# Side-chain replacements in a minibinder against ribonuclease P protein

A phenylalanine sits along a strand of the alphaproteobacterial ribonuclease P protein component, beside a helix rich in arginine and lysine. A 65-residue minibinder was modelled on this site, with one strand paired to the target's and two helices lying against the neighbouring surface. All structures and binding outcomes below came from computational prediction, and none was measured.

Target sequence: MAMPGFILQMRKRAEGEADGIRVGFTCSKKVGNAVARNRAKRRLREVARLALPDQGVDGMDYVLVGRQGSTAILPFCQLQDDFAKALGILHGKLR

Starting binder: QNYIEFPSPEVAAAVLRFLMQPGTYRLKDLHDMSPEAKAALKRLFAAAGFELGEDDQIEFEVERQ

Predicted starting complex, target first:
Amino acid sequence: MAMPGFILQMRKRAEGEADGIRVGFTCSKKVGNAVARNRAKRRLREVARLALPDQGVDGMDYVLVGRQGSTAILPFCQLQDDFAKALGILHGKLR
Amino acid sequence: QNYIEFPSPEVAAAVLRFLMQPGTYRLKDLHDMSPEAKAALKRLFAAAGFELGEDDQIEFEVERQ
């Protein structure tokens, strides 16, 4: 699911794999210099930390891919709103 | 609002499971990934705005909630 500030993918883990919610954060080193990369990763990490305890599904892996030119720049509230929207859409597909 | 579709559930599992392994990886070092899975990984990053070559690096961090 592509949003303005990230791409969200999710996968339900197989039975017998690790329990709980895992979230991965990834970006190409082409996203920019170290400052831009660290900012992008921190923003995605914080969005997930705030949302997944309430909205995450146990047994799911979530992957957030940082986007060039936007993850570090967009308003944080936009990242939050878009993440909640993406979760709702993708969770609806799991049924 | 665009989906990033994988060609099969098997390819999706291979790509997403690999993305949950922390570290920094060069695309050429993904020896155990099938050509289909590697192509899907490249398409995922292309959708994020990155055209990855074999020497380009991707970085993973994983957290438990």

## Trial 1: p.Glu51Gln

The p.Glu51Gln variant was predicted to bind on par with the starting design, which was kept. Binder loop residue 51 hydrogen-bonded to target Lys30 through its backbone in both versions, probably explaining why the side-chain charge mattered little.

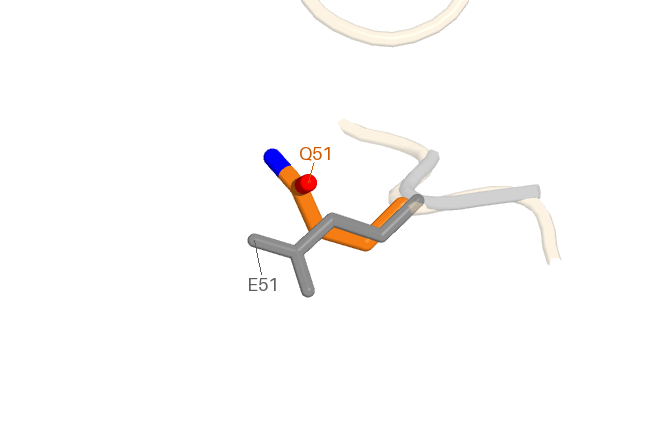
Close-up of p.Glu51Gln, with the old side chain gray and the new one orange; target residues, blue in other close-ups, were too distant to draw. Here and below, any dashes link polar atoms that lie close in one sampled model; a bond that most other predictions lack is treated as absent in the text.

## Trial 2: p.Tyr3Phe/p.Phe50Val

Edited by p.Tyr3Phe/p.Phe50Val, the binder was expected to hold the target more strongly, and it became the best design so far. Both positions lay in loops. Without the hydroxyl, binder Phe3 still nestled against target Met1, Ile89, Leu90 and Lys93. The smaller Val50 kept target Ser28, Lys30 and Val31 but no longer reached Arg67 and Gln68. These contacts offered no clear reason for the gain, and neither replacement was tried alone.

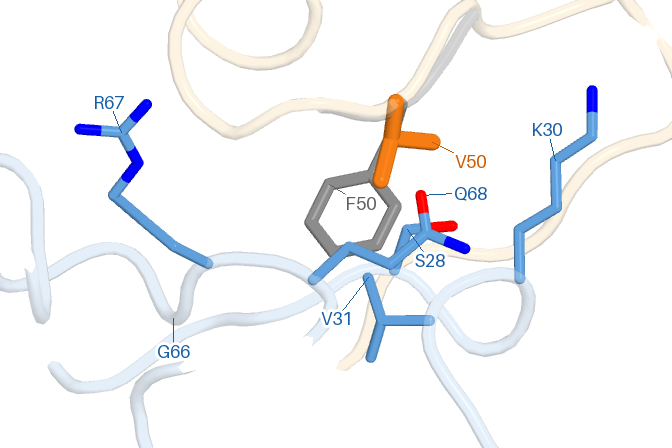
The p.Phe50Val replacement among target Ser28, Lys30, Val31, Arg67 and Gln68.

## Trial 3: p.Gln57Glu

The model suggested that p.Gln57Glu left affinity where it was, so the replacement was dropped. On the binder's pairing strand, Glu57 preserved the backbone hydrogen bond and packing with target Lys29 and added a salt bridge to it. The cost of taking water from both charges may have offset their attraction.

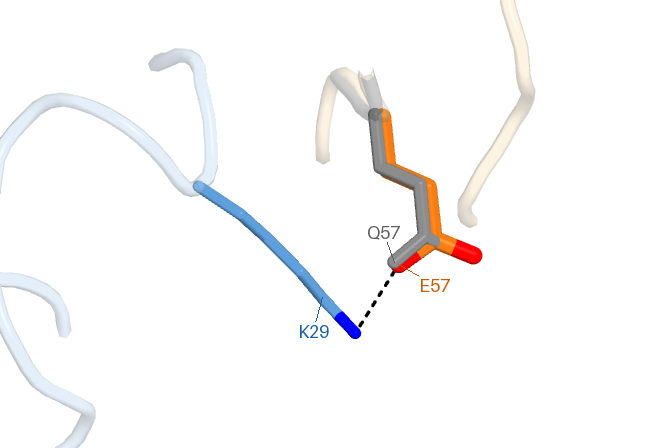
The p.Gln57Glu replacement beside target Lys29.

## Trial 4: p.Asn2Pro

For the binder carrying p.Asn2Pro, computed association was on par with the best design so far, and Asn2 stayed. In the binder's N-terminal loop, proline touched target Ala2 and shared a backbone hydrogen bond with it, just as asparagine had. The side-chain amide appeared dispensable.

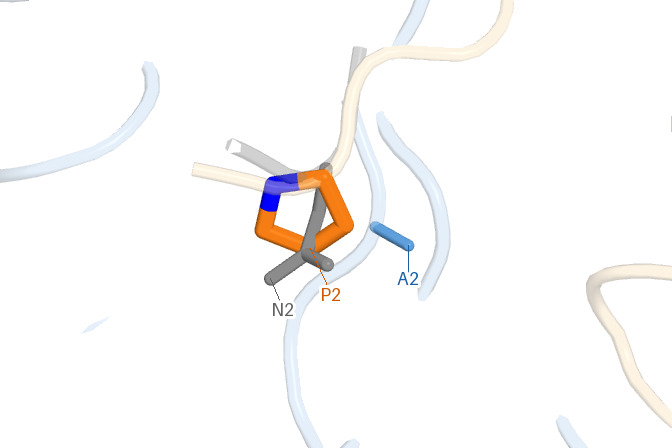
The p.Asn2Pro replacement next to target Ala2.

## Trial 5: p.Ala48Asp

The p.Ala48Asp variant was expected to bind less tightly than the best design so far and was set aside. Ala48, in the binder's second helix, had rested against target Arg67 and made a backbone-to-backbone hydrogen bond with target Gln68. Aspartate gained a salt bridge to that arginine but bonded to the Gln68 backbone through its side chain instead, while binder Val50 lost target Ser28. A close backbone fit may have been worth more than the charge pair.

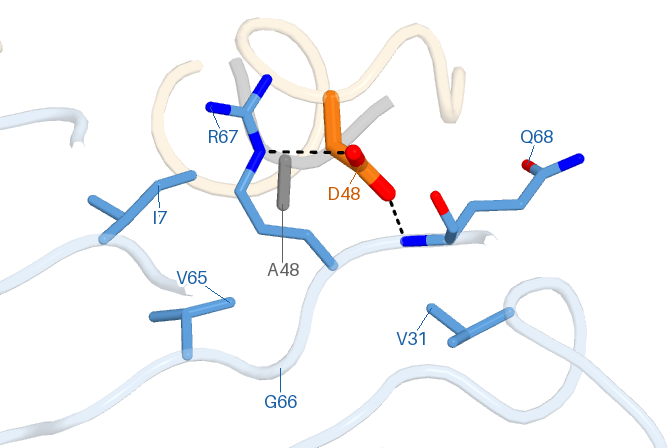
The p.Ala48Asp replacement with target Val65, Gly66, Arg67 and Gln68.

## Trial 6: p.Leu44Trp/p.Ala48Tyr

The modelled complex with the p.Leu44Trp/p.Ala48Tyr variant was less tight than that of the best design so far, so neither replacement was kept. In the binder's second helix, Trp44 met target Gln9 and Val65 as leucine had. Tyr48 exchanged target Arg67 and Gln68 for Ile7 and Val65, and binder Ala47 lost its backbone hydrogen bond to Arg67. The added bulk plausibly unsettled this helix, though the effects of the two rings could not be separated.

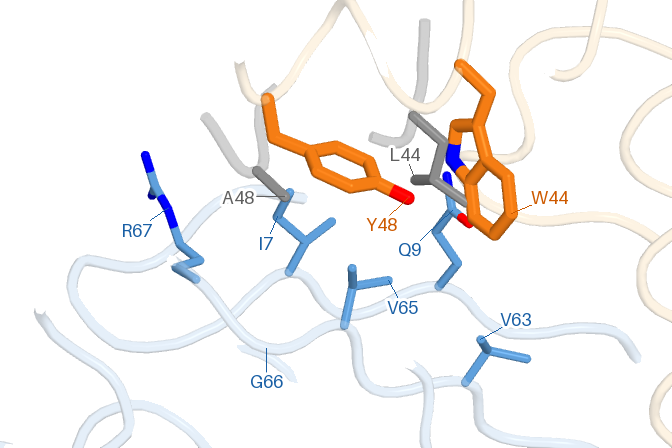
The p.Leu44Trp/p.Ala48Tyr replacements near target Ile7, Gln9, Val65 and Arg67.

## Trial 7: p.Phe3Trp/p.Ala48Met

The p.Phe3Trp/p.Ala48Met variant was predicted to show weaker binding than the best design so far and was discarded. Binder Trp3 retained target Met1 but lost Ile89, Leu90 and Lys93, and the backbone bond between binder Asn2 and target Ala2 disappeared. Binder Met48 touched target Phe6, Ile7 and Arg67 but lacked the backbone bond to Gln68. Either larger side chain, or both, could have been responsible.

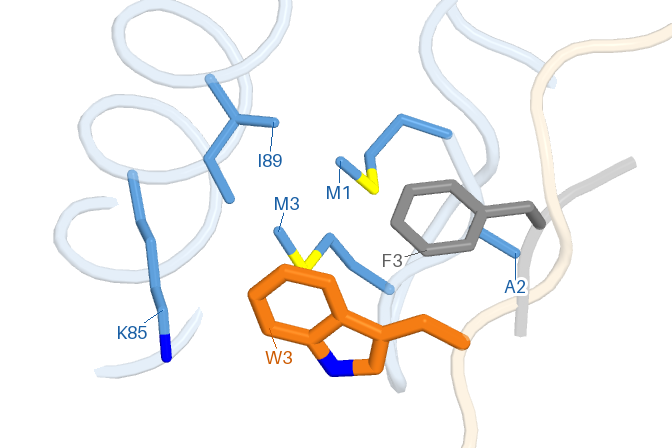
The p.Phe3Trp replacement, with the old binder overlaid on the new pose, near target Met1, Ala2, Met3, Lys85 and Ile89.

## Trial 8: p.Asn2Asp

With p.Asn2Asp, the binder was expected to bind just as strongly as the best design so far, which remained unchanged. Binder Asp2 stopped leaning on target Ala2 but kept their backbone hydrogen bond. As with proline, the main chain seemed to be what counted.

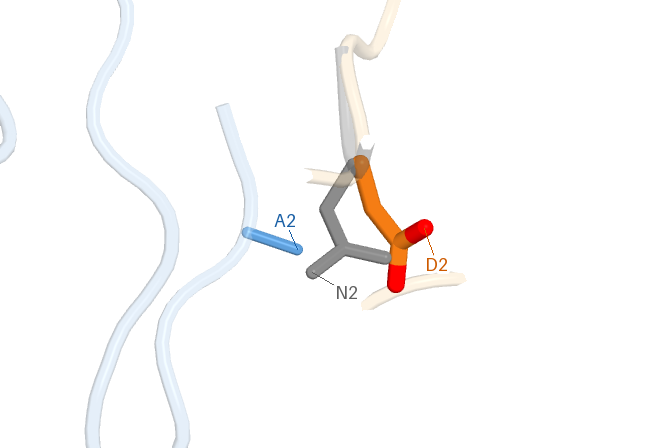
The p.Asn2Asp replacement beside target Ala2.

## Trial 9: p.Val50Thr

The model suggested that p.Val50Thr left affinity unchanged, and valine was retained. Threonine in this binder loop lost target Ser28 but stayed against Lys30 and Val31. Its branched shape resembles valine's, which was probably enough despite the hydroxyl.

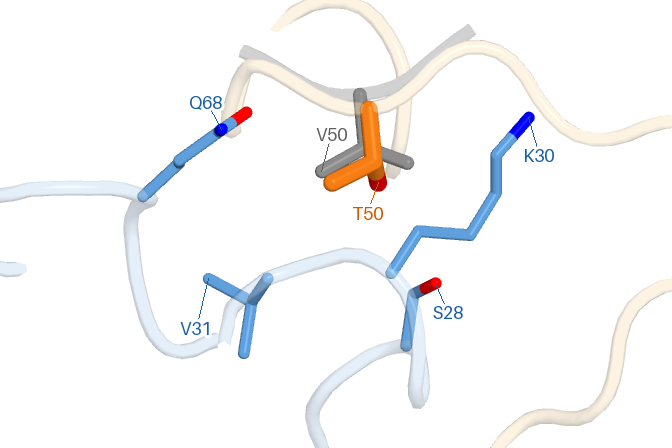
The p.Val50Thr replacement with target Ser28, Lys30, Val31 and Gln68.

## Trial 10: p.Glu59Thr

For the binder carrying p.Glu59Thr, predicted association matched the best design so far, and the replacement was not adopted. Binder strand residue Glu59 had formed salt bridges with target Arg37 and Lys41, touched Lys29, and made backbone hydrogen bonds with Thr26 and Cys27. Threonine kept only the Thr26 bond. The contacts did not explain why so much could be lost without penalty.

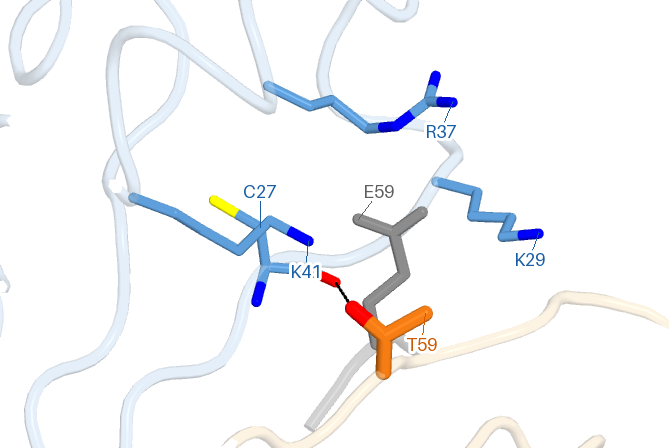
The p.Glu59Thr replacement near target Cys27, Lys29, Arg37 and Lys41.

## Trial 11: p.Ala12Lys

The p.Ala12Lys variant was expected to bind more tightly and became the best design so far. In the binder's first helix, Ala12 had only grazed target Arg11, whereas lysine hydrogen-bonded to the backbone of target Met10. Binder Ala13 also settled against Arg11, although binder Ile4 lost its backbone bond to target Gln9. A long hydrogen-bond donor apparently suited this spot, even beside a positive charge.

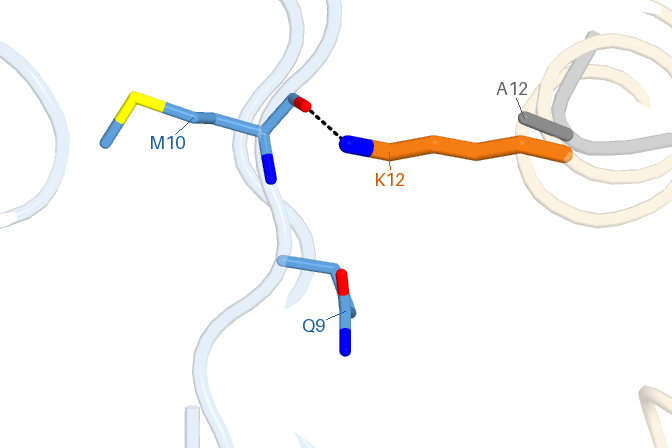
The p.Ala12Lys replacement with target Gln9 and Met10.

## Trial 12: p.Lys12Val

The complex with the p.Lys12Val variant was computed to be less tight than that of the best design so far, so Lys12 stayed. Valine merely brushed target Met10 and Arg11, and its side chain could not donate a hydrogen bond. A new contact between binder Leu16 and target Met10 did not compensate, supporting the inference that lysine's reach and bond mattered.

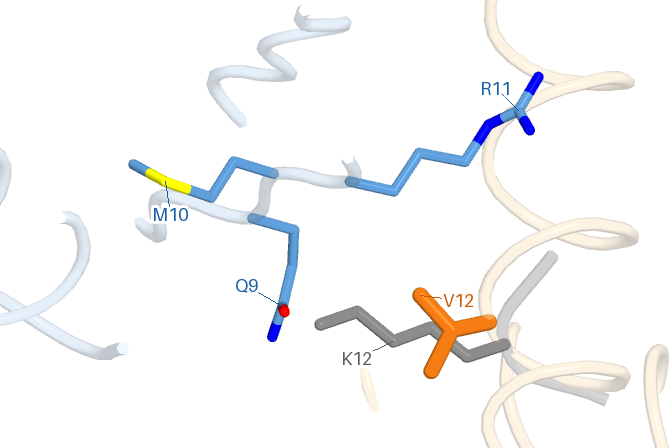
The p.Lys12Val replacement beside target Gln9, Met10 and Arg11.

## Trial 13: p.Arg64Lys

The p.Arg64Lys variant was predicted to bind about as well as the best design so far and was not carried forward. Near the end of the binder strand, Arg64 had hydrogen-bonded to the backbone of target Asp19. The shorter lysine only skimmed target Asp19, Ile21 and Arg22, suggesting that this peripheral bond contributed little.

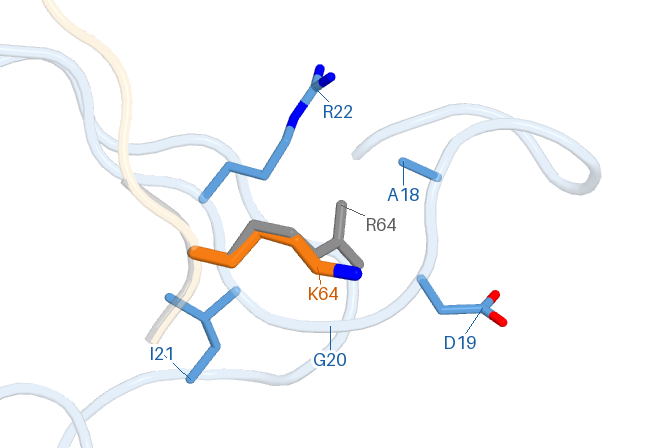
The p.Arg64Lys replacement near target Asp19, Ile21 and Arg22.

## Trial 14: p.Leu44Ile

Edited by p.Leu44Ile, the binder was expected to bind more strongly, making it the best design so far. Binder Leu44 had lain against target Val65, while isoleucine made only glancing contact with Ile7, Gln9 and Val65. Elsewhere, binder Ala47 gained target Ile7, and binder Leu16 traded target Val63 for Met10. Branching closer to the backbone may have let the helices settle differently, but the residue's own contacts did not account for the gain.

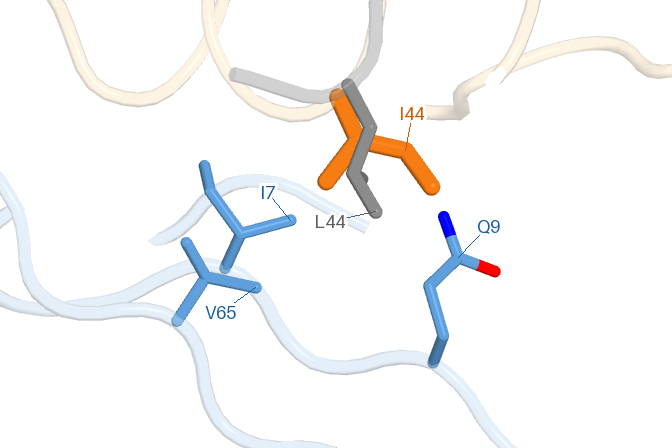
The p.Leu44Ile replacement with target Ile7, Gln9 and Val65.

## Trial 15: p.Phe60Asn

The model suggested that p.Phe60Asn left affinity far higher than before, and this variant became the best design so far. On the binder strand, Phe60 had pressed against target Thr26, and asparagine hydrogen-bonded to it instead. Binder Leu19, Met20 and Ile44 gained contacts with target Thr26, Val63 and Val65, respectively, while some packing against target Gly24, Cys27 and Ser28 was lost. A small amide is a natural partner for threonine, and removing the ring may also have made room for the binder's helices to approach.

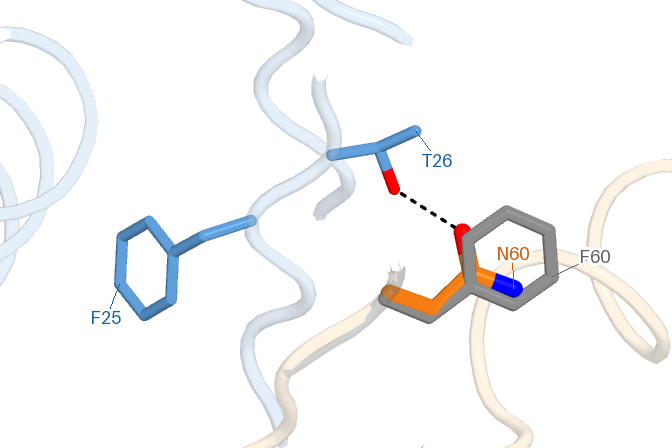
The p.Phe60Asn replacement beside target Phe25 and Thr26.

## Trial 16: p.Glu63Trp

For the binder carrying p.Glu63Trp, predicted association was disfavored relative to the best design so far, and Glu63 stayed. On the binder strand, tryptophan kept the backbone bond to target Val23 and extended its packing beyond Phe25 and Arg45 to Val23, Ala48 and Arg49. However, the Arg45 salt bridge vanished, as did the one between binder Glu61 and target Lys41. Along this basic helix, charge pairing seemed to outweigh extra contact area.

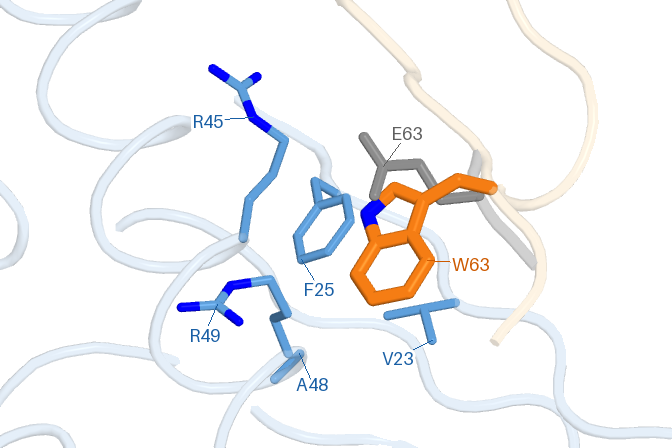
The p.Glu63Trp replacement among target Val23, Phe25, Arg45, Ala48 and Arg49.

## Trial 17: p.Asp56Gly

The p.Asp56Gly variant was expected to bind as well as the best design so far and was not adopted. Binder loop residue Asp56 had lain against target Lys30 in a salt bridge, whereas glycine made no lasting target contact. Binder Gln57 also lost a hydrogen bond to target Lys29. These interactions with flexible lysines presumably added little.

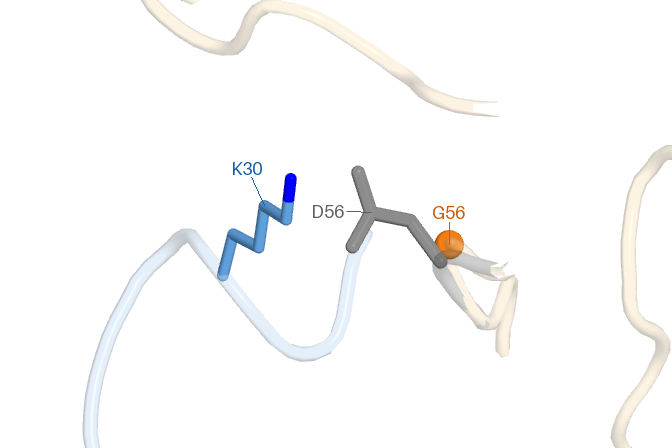
The p.Asp56Gly replacement next to target Lys30.

## The final design and what the target wanted

The best design overall came from trial 15 and carried p.Tyr3Phe/p.Ala12Lys/p.Leu44Ile/p.Phe50Val/p.Phe60Asn. It was predicted to bind far better than the start, with a confidently modelled interface.

Final binder: QNFIEFPSPEVKAAVLRFLMQPGTYRLKDLHDMSPEAKAALKRIFAAAGVELGEDDQIENEVERQ

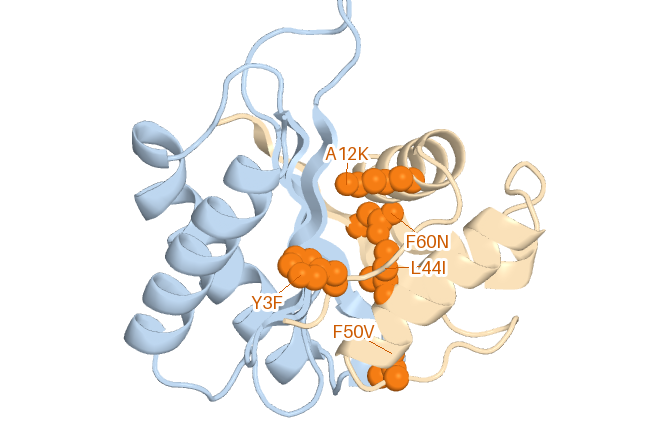
The whole final complex, with the target pale blue, the binder pale orange and the side chains that differ from the start as orange spheres.

The predictions favored a binder built on backbone pairing, with its residues 57, 59, 61, 63 and 65 bonded to target Lys29, Cys27, Phe25, Val23 and Ile21. Alongside, the binder's hydrophobic Leu16, Leu19, Met20, Ile44 and Phe45 covered the target's sheet, while its Glu61 and Glu63 paired with the basic helix.

Among the binder side chains compared, the predictions favored a small polar amide at 60, a long hydrogen-bond donor at 12, isoleucine over leucine at 44, alanine at 48 and an acid at 63. Phenylalanine at 3 and a compact branched residue at 50 were favored as a pair.

Binder positions 2, 51, 56, 57, 59 and 64 tolerated the replacements tried, so a salt bridge gained or lost was a poor guide by itself. The predictions argued against short nonpolar residues at 12, aspartate at 48, tryptophan at 63, and bulky residues at 48 combined with tryptophan at 3 or 44.